Side-chain preferences of an antibody against a Tamlana STAS/SEC14 domain-containing protein

The antibody Fv covered a mostly helical surface of a STAS/SEC14 domain-containing protein from Tamlana, where two stretches of the chain presented hydrophobic side chains among charged and polar ones.

Target sequence: MNIHTQNRPEWKYHLNTEYIYIDFSGLNSDKDILNQIEMAVAMGLERPDKSVRALVHFKGARTNPGTTRQMAILGKMVQPKIKKSVLVGSSDFLSLLVKVYTSQTGSKIKFFTDMSVALEYLTSN

Starting Fv: VH: QVQLVQSGAEVKKPGASVKVSCKASGYNFTVFLVHWVRQAPGQGLEWVGWIVPYTGTTFYAQKFRGRVTMTRDTSISTAYMELSRLRSDDTAVYYCARLRTWLFSRLTPDAPWGRGTLVTVSS VL: QAVLTQPPSVSGAPGQRVTISCTGSSSKIGDGNGIHWYQQLPGTAPKLLIYENNKRASGVPDRFSGSKSGTSASLAITGLQAEDEADYYCQSFEYSLDIVVFGGGTQLTVL

A model of the two together, with the target as the first chain:
């Protein structure tokens, strides 16, 4: 499996409902994390307002003040496009950094530890 | 073609303020950072700060916090830098630029600069 | 805090090769999107020359090249010409601090 193709954001379907899948697995540098978010935001900005369903798969966070700010700016830019969003990760993922992100962006991203449960929520009306 | 067109030279007295403009064309102004960089006579490049035109979010170099304000008007694709309480060592050419940093900079290899705005601070 | 150190001046005769160094104070210098190089001819705005360590900007002759190893980056100019006489700056972006860092600049004199 080619590692650089695994990490690109991609449009996927679950039960005929489209969502963007954003996987941070295997990304270990601030540059790679930010590039992943930038690509995903660019894809979302091309869509109609309140039409984007987003699934973020995050296996751990390494953040710093600059990277956190950059993620919040990008998150704020895309919020008008978001219909629903979910984050899937470990239970210890609920850190102060995620709370800062939601407060700065207005995101209503919901946290899950189980991918199947997250997908059911994401694709429901 | 990408262009950054800056306002004309300014002469100011110490204690005054100056507001320099930078009008962008040839690209989507809202999605790329606008950086401000200054260069005092005979000196190197000094980064002042950046603004995200889409959100209005700013970040200033430590040296300028409290004296610089960056704004923009997205309806006319124009960024602004205002520097207050001027002193003689603020005499410099002030550039606006798209630097190789972040916020979609990887989508284009260019890094356009304005021609600069000379601000002279003298009594 | 990140610092990029360049020699204040370098010189070379026409046709020679010169190099300009850019040394970071941290092992993470250029970890983001690399080291970038700008050429500033007298009286003009800087112009992008090399980006992401070793990629030439549009219109830049192949006698200009860049490299990076560890904490140090280098700009090389082969076949030195009189019009290469300019100031050269390296630049990085510090993701952790959200700041842009410029080297102090190097004045190239063609003898």
């Amino acid at each position: 499996m080619n590692i650089h193709t695994q990490n690109r954001p991609e449009w996927k379907y679950h039960l005929n409902t489209e969502y963007i899948y954003i996987d941070f697995s295997g990304l270990n540098s601030d540059k790679d994390i930010l590039n992943q978010i930038e690509m995903a935001v660019a894809m979302g900005l091309e869509r109609p307002d309140k039409s984007v369903r987003a699934l973020v798969h995050f296996k751990g966070a390494r953040t710093n003040p600059g990277t956190t700010r950059q993620m919040a700016i990008l998150g704020k830019m895309v919020q008008p496009k978001i219909k629903k969003s979910v984050l899937v990760g470990s239970s210890d993922f609920l850190s102060l950094l995620v709370k800062v992100y939601t407060s700065q962006t207005g995101s209503k991203i919901k946290f899950f530890t189980d991918m199947s449960v997250a997908l059911e929520y994401l694709t429901s009306n | 073609q990408v262009q950054l067109v800056q306002s004309g030279a300014e002469v100011k007295k110490p204690g005054a303020s100056v507001k320099v403009s930078c009008k962008a064309s040839g690209y989507n102004f809202t999605v790329f950072l606008v950086h401000w960089v200054r260069q005092a006579p005979g000196q190197g490049l000094e980064w002042v700060g950046w603004i995200v035109p889409y959100t209005g979010t700013t970040f200033y170099a430590q040296k300028f916090r409290g004296r610089v304000t960056m704004t923009r008007d997205t309806s006319i694709s124009t960024a602004y830098m205002e520097l207050s309480r001027l002193r003689s060592d603020d005499t410099a050419v002030y550039y606006c630029a798209r630097l190789r940093t972040w916020l979609f900079s990887r989508l284009t290899p260019d890094a356009p600069w304005g021609r600069g705005t000379l601000v002279t601070v003298s009594s | 805090q990140a610092v990029l150190t360049q020699p204040p001046s370098v010189s070379g005769a026409p046709g020679q090769r010169v190099t300009i160094s850019c040394t970071g104070s941290s092992s993470k210098i250029g970890d983001g999107n690399g080291i970038h190089w700008y050429q500033q001819l007298p009286g003009t705005a800087p112009k992008l020359l090399i980006y992401e360590n070793n990629k030439r900007a549009s219109g830049v002759p192949d006698r200009f090249s860049g490299s990076k190893s560890g904490t140090s980056a280098s700009l090389a100019i082969t076949g030195l010409q009189a019009e290469d006489e300019a100031d050269y700056y390296c630049q990085s972006f510090e993701y952790s601090l959200d700041i842009v860092v410029f080297g102090g600049g190097t004045q190239l004199t063609v003898l």

Every structure and binding verdict here came from computation, not measurement. HC and LC mark the antibody's heavy and light chains, and numbering is sequential along each chain. Each design was made from, and compared with, the best one so far, which I call the reference.

Due to Y to T at LC position 95, the predicted interaction was severely undermined. This CDR-L3 tyrosine had rested against target L34 and shared a backbone hydrogen bond with target T67. Threonine may have been too short to replace the ring, but the variant could not be placed reliably on the target.

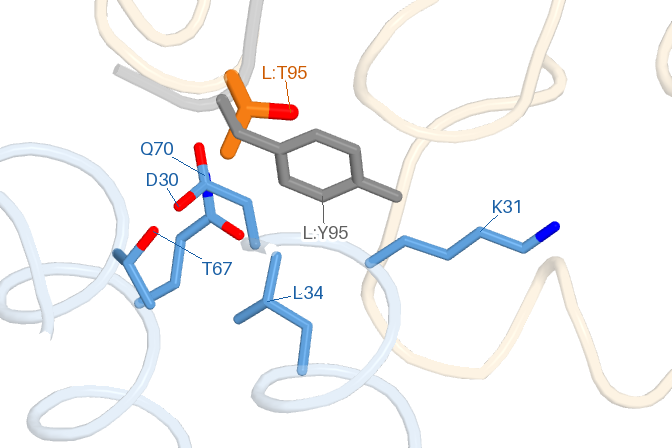
Y to T at LC position 95, with the old side chain gray, the new one orange, and target residues including L34 and T67 blue. The close-ups each come from a single predicted structure, whose polar contacts are dashed; the text goes by what most predictions agree on, which may be fewer bonds.

I scored F to N at HC position 104, and the verdict was a large predicted loss. In CDR-H3, the phenylalanine had touched target E38, L74 and M77, with its backbone hydrogen-bonded to E38. No dependable pose emerged for asparagine, whose small polar amide was presumably a poor stand-in for the ring.

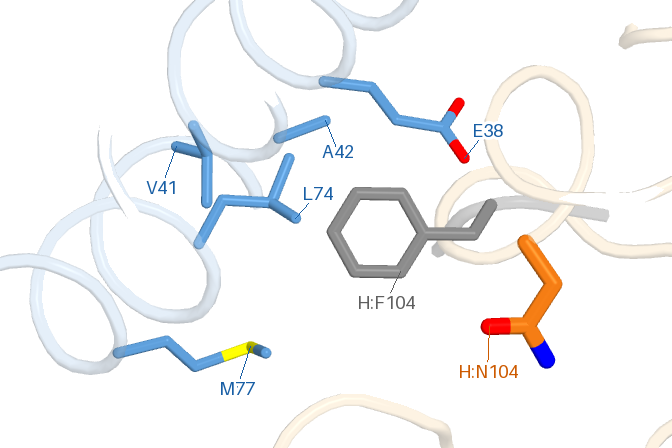
F to N at HC position 104, with target E38, L74 and M77.

My read on W to V at HC position 50: probably a large loss in predicted affinity. The CDR-H2 tryptophan had lain against target I73. Valine is also hydrophobic but has far less reach, a plausible cause that the variant's uncertain pose could not confirm.

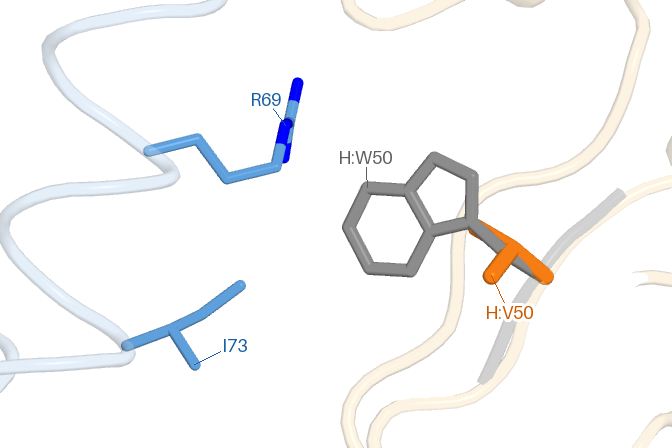
W to V at HC position 50, laid onto the earlier design's pose, with target R69 and I73.

The variant with T to D at HC position 57 was predicted to bind more avidly than the reference. Aspartate kept this CDR-H2 position's contact with target I73 and added a salt bridge to target K76. The charge pair apparently outweighed two lost contacts, HC T55 with target K76 and LC F93 with target Q70. This design became the reference.

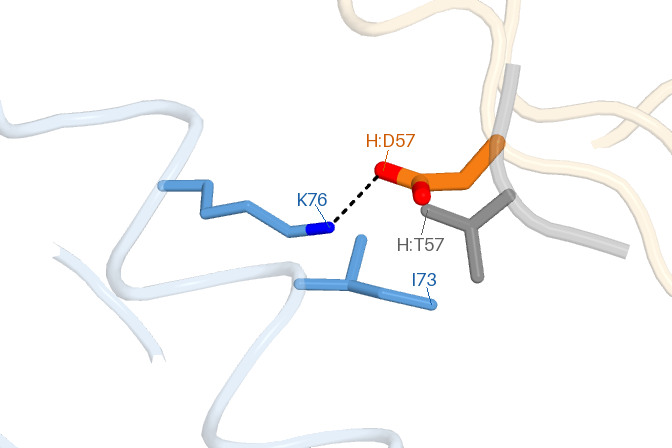
T to D at HC position 57, with target I73 and K76.

Due to Y to F at HC position 54, the modelled interaction was reinforced, and the substitution was carried forward. Both CDR-H2 rings sat against target M77, so the contacts did not explain the gain. Dropping the hydroxyl may simply have suited a nonpolar neighbor.

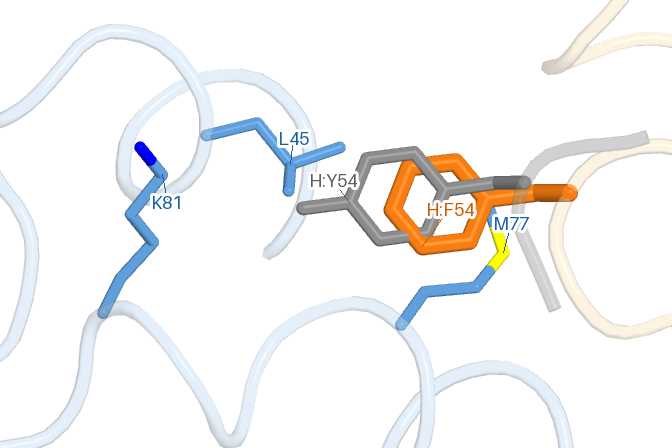
Y to F at HC position 54, with target L45, M77 and K81.

For F to L at HC position 104, the computed verdict was a loss. Leucine touched target E38 and A42 but gave up L74, M77 and the backbone hydrogen bond to E38. Elsewhere, HC R106 stopped packing against target N35, while LC D31 gained a backbone hydrogen bond to target K31. Hydrophobicity alone seemed insufficient to replace the ring.

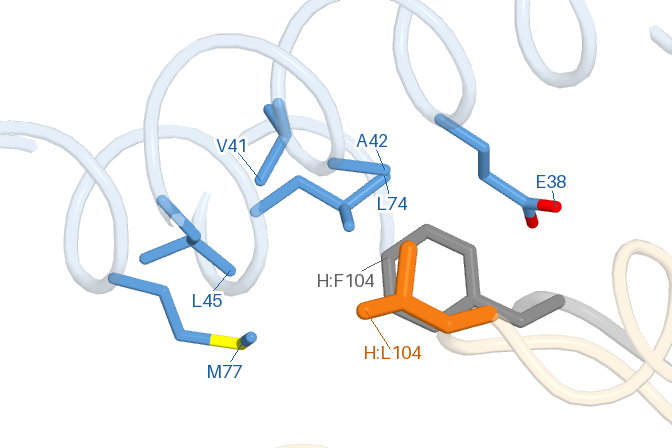
F to L at HC position 104, with target E38, A42, L74 and M77.

My read on Y to W at LC position 95: probably a loss in modelled affinity. In the reference, tyrosine now lay against target K31 and L34, with a backbone hydrogen bond to target Q70. Tryptophan kept the packing but lost that bond, and LC D98 no longer rested against Q70. The larger ring may have nudged CDR-L3 out of place.

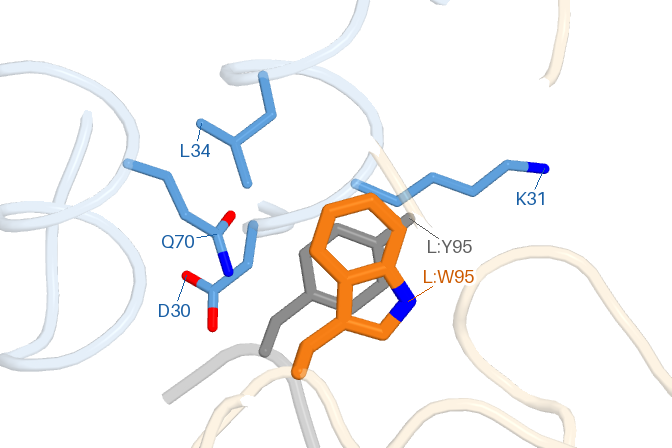
Y to W at LC position 95, with target K31, L34 and Q70.

The design with V to L at HC position 31 was expected to bind more tightly, and it became the reference. In CDR-H1, valine had packed against target M77, whereas leucine only grazed target L45 and M77. HC F104 also lost its contact with target L74, so the contacts offered no clear reason for the improvement.

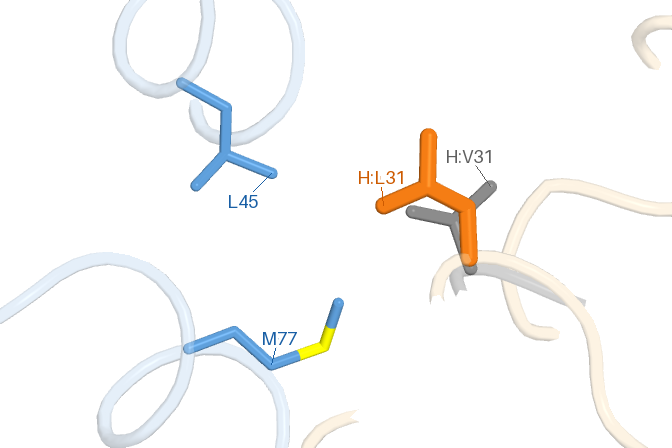
V to L at HC position 31, with target L45 and M77.

Due to F to K at HC position 104, the predicted interaction was undermined. Lysine might have paired with target E38, but it only brushed that residue, losing the packing and backbone hydrogen bond seen with phenylalanine. LC Y95 also came away from target K31. I inferred that shape mattered more here than opposite charge.

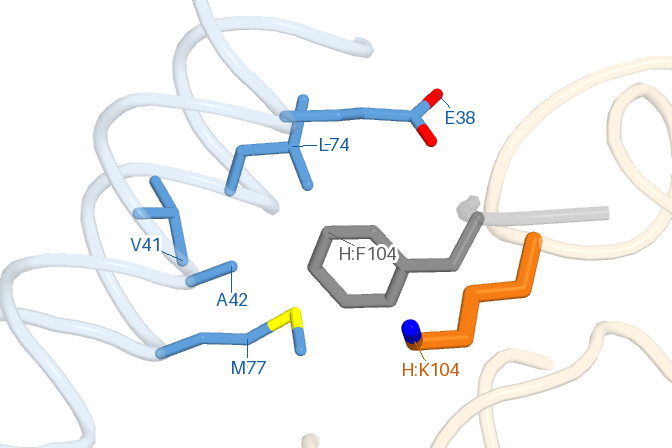
F to K at HC position 104, with target E38, V41, L74 and M77.

I scored E to D at LC position 94, and the prediction was neutral. Neither acid made lasting contact with the target from this CDR-L3 position, which fitted the indifference to side-chain length. The reference kept glutamate.

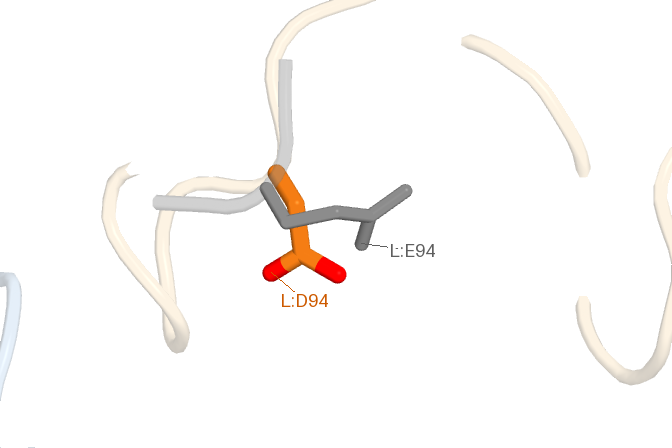
E to D at LC position 94, with no target residue close enough to be drawn.

My read on G to D at LC position 34: probably a gain in predicted affinity. The CDR-L1 glycine had made no stable contact, while aspartate formed a salt bridge with target K31. HC R106, already near that lysine, now packed against it, and the acid may have eased the repulsion between the two positive charges. This design took over as the reference.

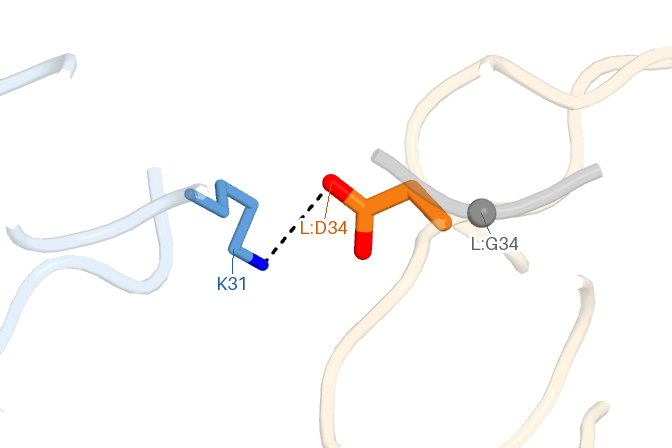
G to D at LC position 34, with target K31.

The variant with G to Y at LC position 32 was predicted to bind about as well as the reference, and was not kept. This CDR-L1 glycine had skimmed target K31, while tyrosine reached target N28 and S29. The added contact apparently counted for little.

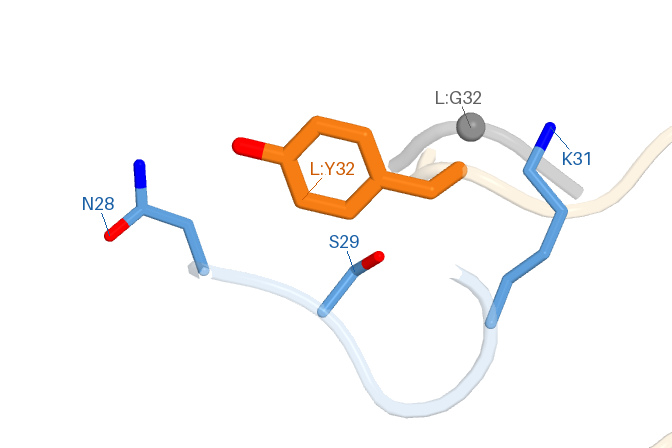
G to Y at LC position 32, with target N28, S29 and K31.

With G to E at LC position 32, the modelled interaction was undisturbed. Glutamate leaned on target S29 and formed no salt bridge with target K31, suggesting that an acid needed the right placement to help. Glycine stayed.

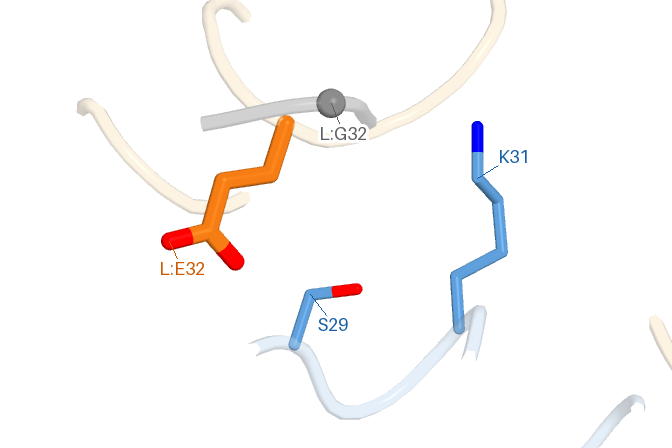
G to E at LC position 32, with target S29 and K31.

For F to M at HC position 54, the computed verdict was neutral. Methionine preserved the contact with target M77, so either nonpolar side chain seemed adequate. HC R106 also left target K31 for a salt bridge with target E38, without net benefit. The reference retained phenylalanine.

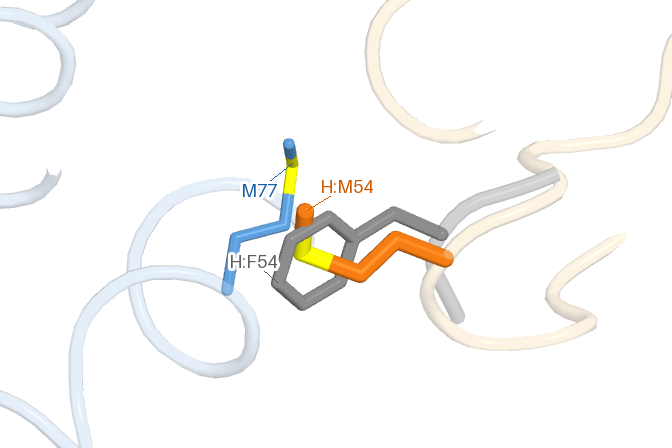
F to M at HC position 54, with target M77.

My read on W to N at HC position 102: probably a loss in computed affinity. This CDR-H3 tryptophan had spanned both helical stretches, touching target L34, Q70, I73 and L74, whereas asparagine scarcely reached target E38. HC L103 and F104 picked up target L74, but apparently could not replace the indole. LC Y95 also lost its backbone hydrogen bond to target Q70.

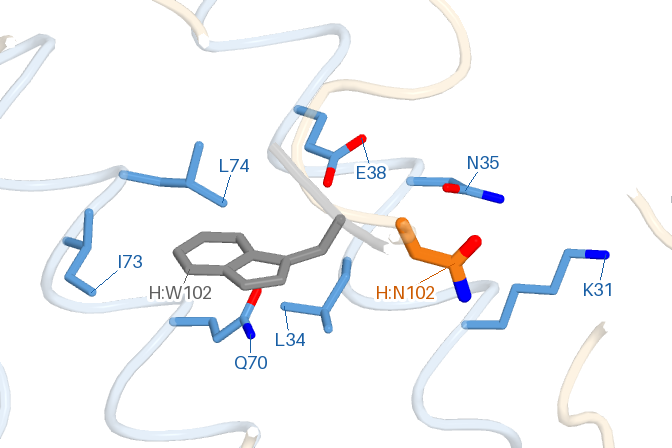
W to N at HC position 102, with target L34, E38, Q70, I73 and L74.

The design with W to H at HC position 102 was expected to bind far less avidly than the reference. Histidine touched and hydrogen-bonded to target Q70 but missed L34, I73 and L74, and LC Y95 again lost its bond to Q70. Reduced hydrophobic coverage could account for both substitutions here, though not for histidine faring worse.

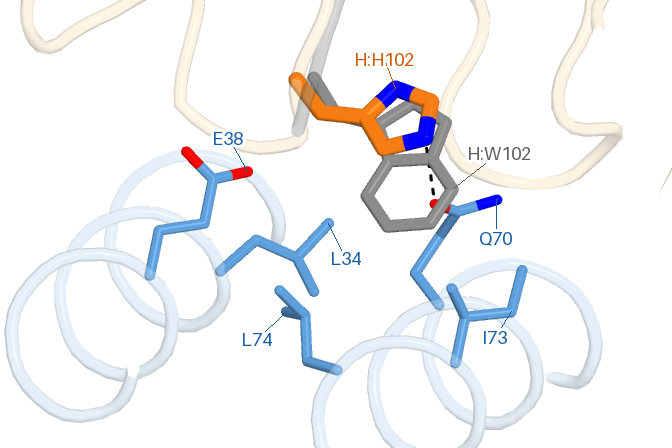
W to H at HC position 102, with target L34, Q70, I73 and L74.

Due to L to V at HC position 103, the predicted interaction was badly undermined. Valine kept the backbone hydrogen bond to target E38 but touched target L74 instead of M77. HC W102 lost target L34 and HC R106 stopped packing against target K31, so the shorter, beta-branched residue may have shifted CDR-H3. HC T55 and LC F93 regained their starting contacts, apparently without compensating.

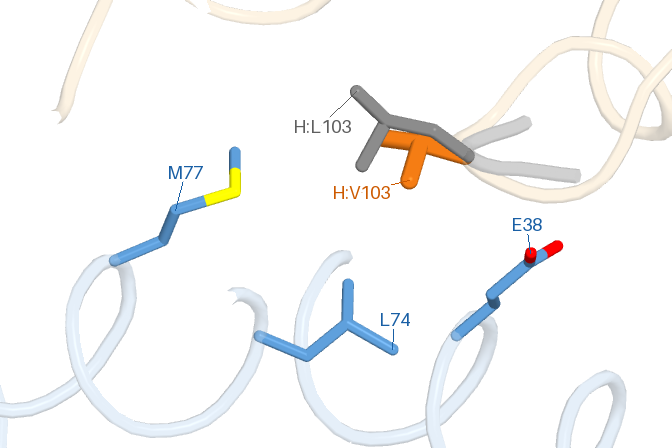
L to V at HC position 103, with target E38, L74 and M77.

The best design overall carried V to L at HC position 31, Y to F at HC position 54, T to D at HC position 57 and G to D at LC position 34. It was predicted to bind far better than the start, with a confidently modelled interface.

Final Fv: VH: QVQLVQSGAEVKKPGASVKVSCKASGYNFTLFLVHWVRQAPGQGLEWVGWIVPFTGDTFYAQKFRGRVTMTRDTSISTAYMELSRLRSDDTAVYYCARLRTWLFSRLTPDAPWGRGTLVTVSS VL: QAVLTQPPSVSGAPGQRVTISCTGSSSKIGDGNDIHWYQQLPGTAPKLLIYENNKRASGVPDRFSGSKSGTSASLAITGLQAEDEADYYCQSFEYSLDIVVFGGGTQLTVL

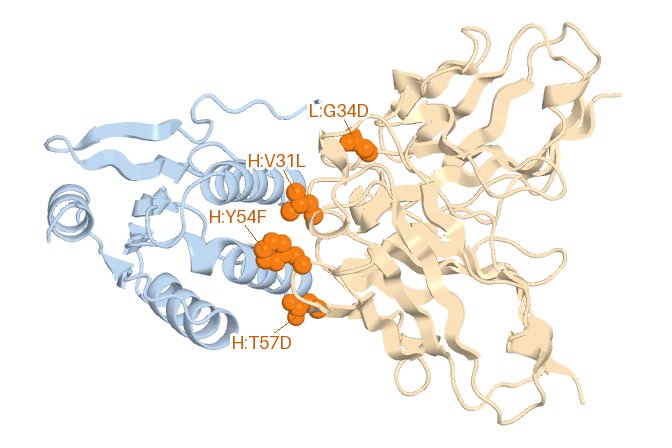
The whole final complex, with the target pale blue, the binder pale orange and side chains that differ from the start as orange spheres.

The predictions favored large hydrophobic side chains across target L34, I73, L74 and M77 and beside target E38. HC W50, W102, L103 and F104, together with LC Y95, appeared to carry the interface, with the HC L103 and F104 backbones bonded to E38. HC position 54 suited phenylalanine or methionine, and HC position 31 preferred leucine to valine for unclear reasons.

Around that core, the predictions favored acids that reached a basic partner: HC D57 with target K76 and LC D34 with target K31, alongside the untested pairing of LC D98 with target R69. The substitutions at LC positions 32 and 94 made little difference. The things to avoid were smaller or more polar residues in the core, lysine at HC position 104, and trading LC Y95 for either a short side chain or a bulkier ring.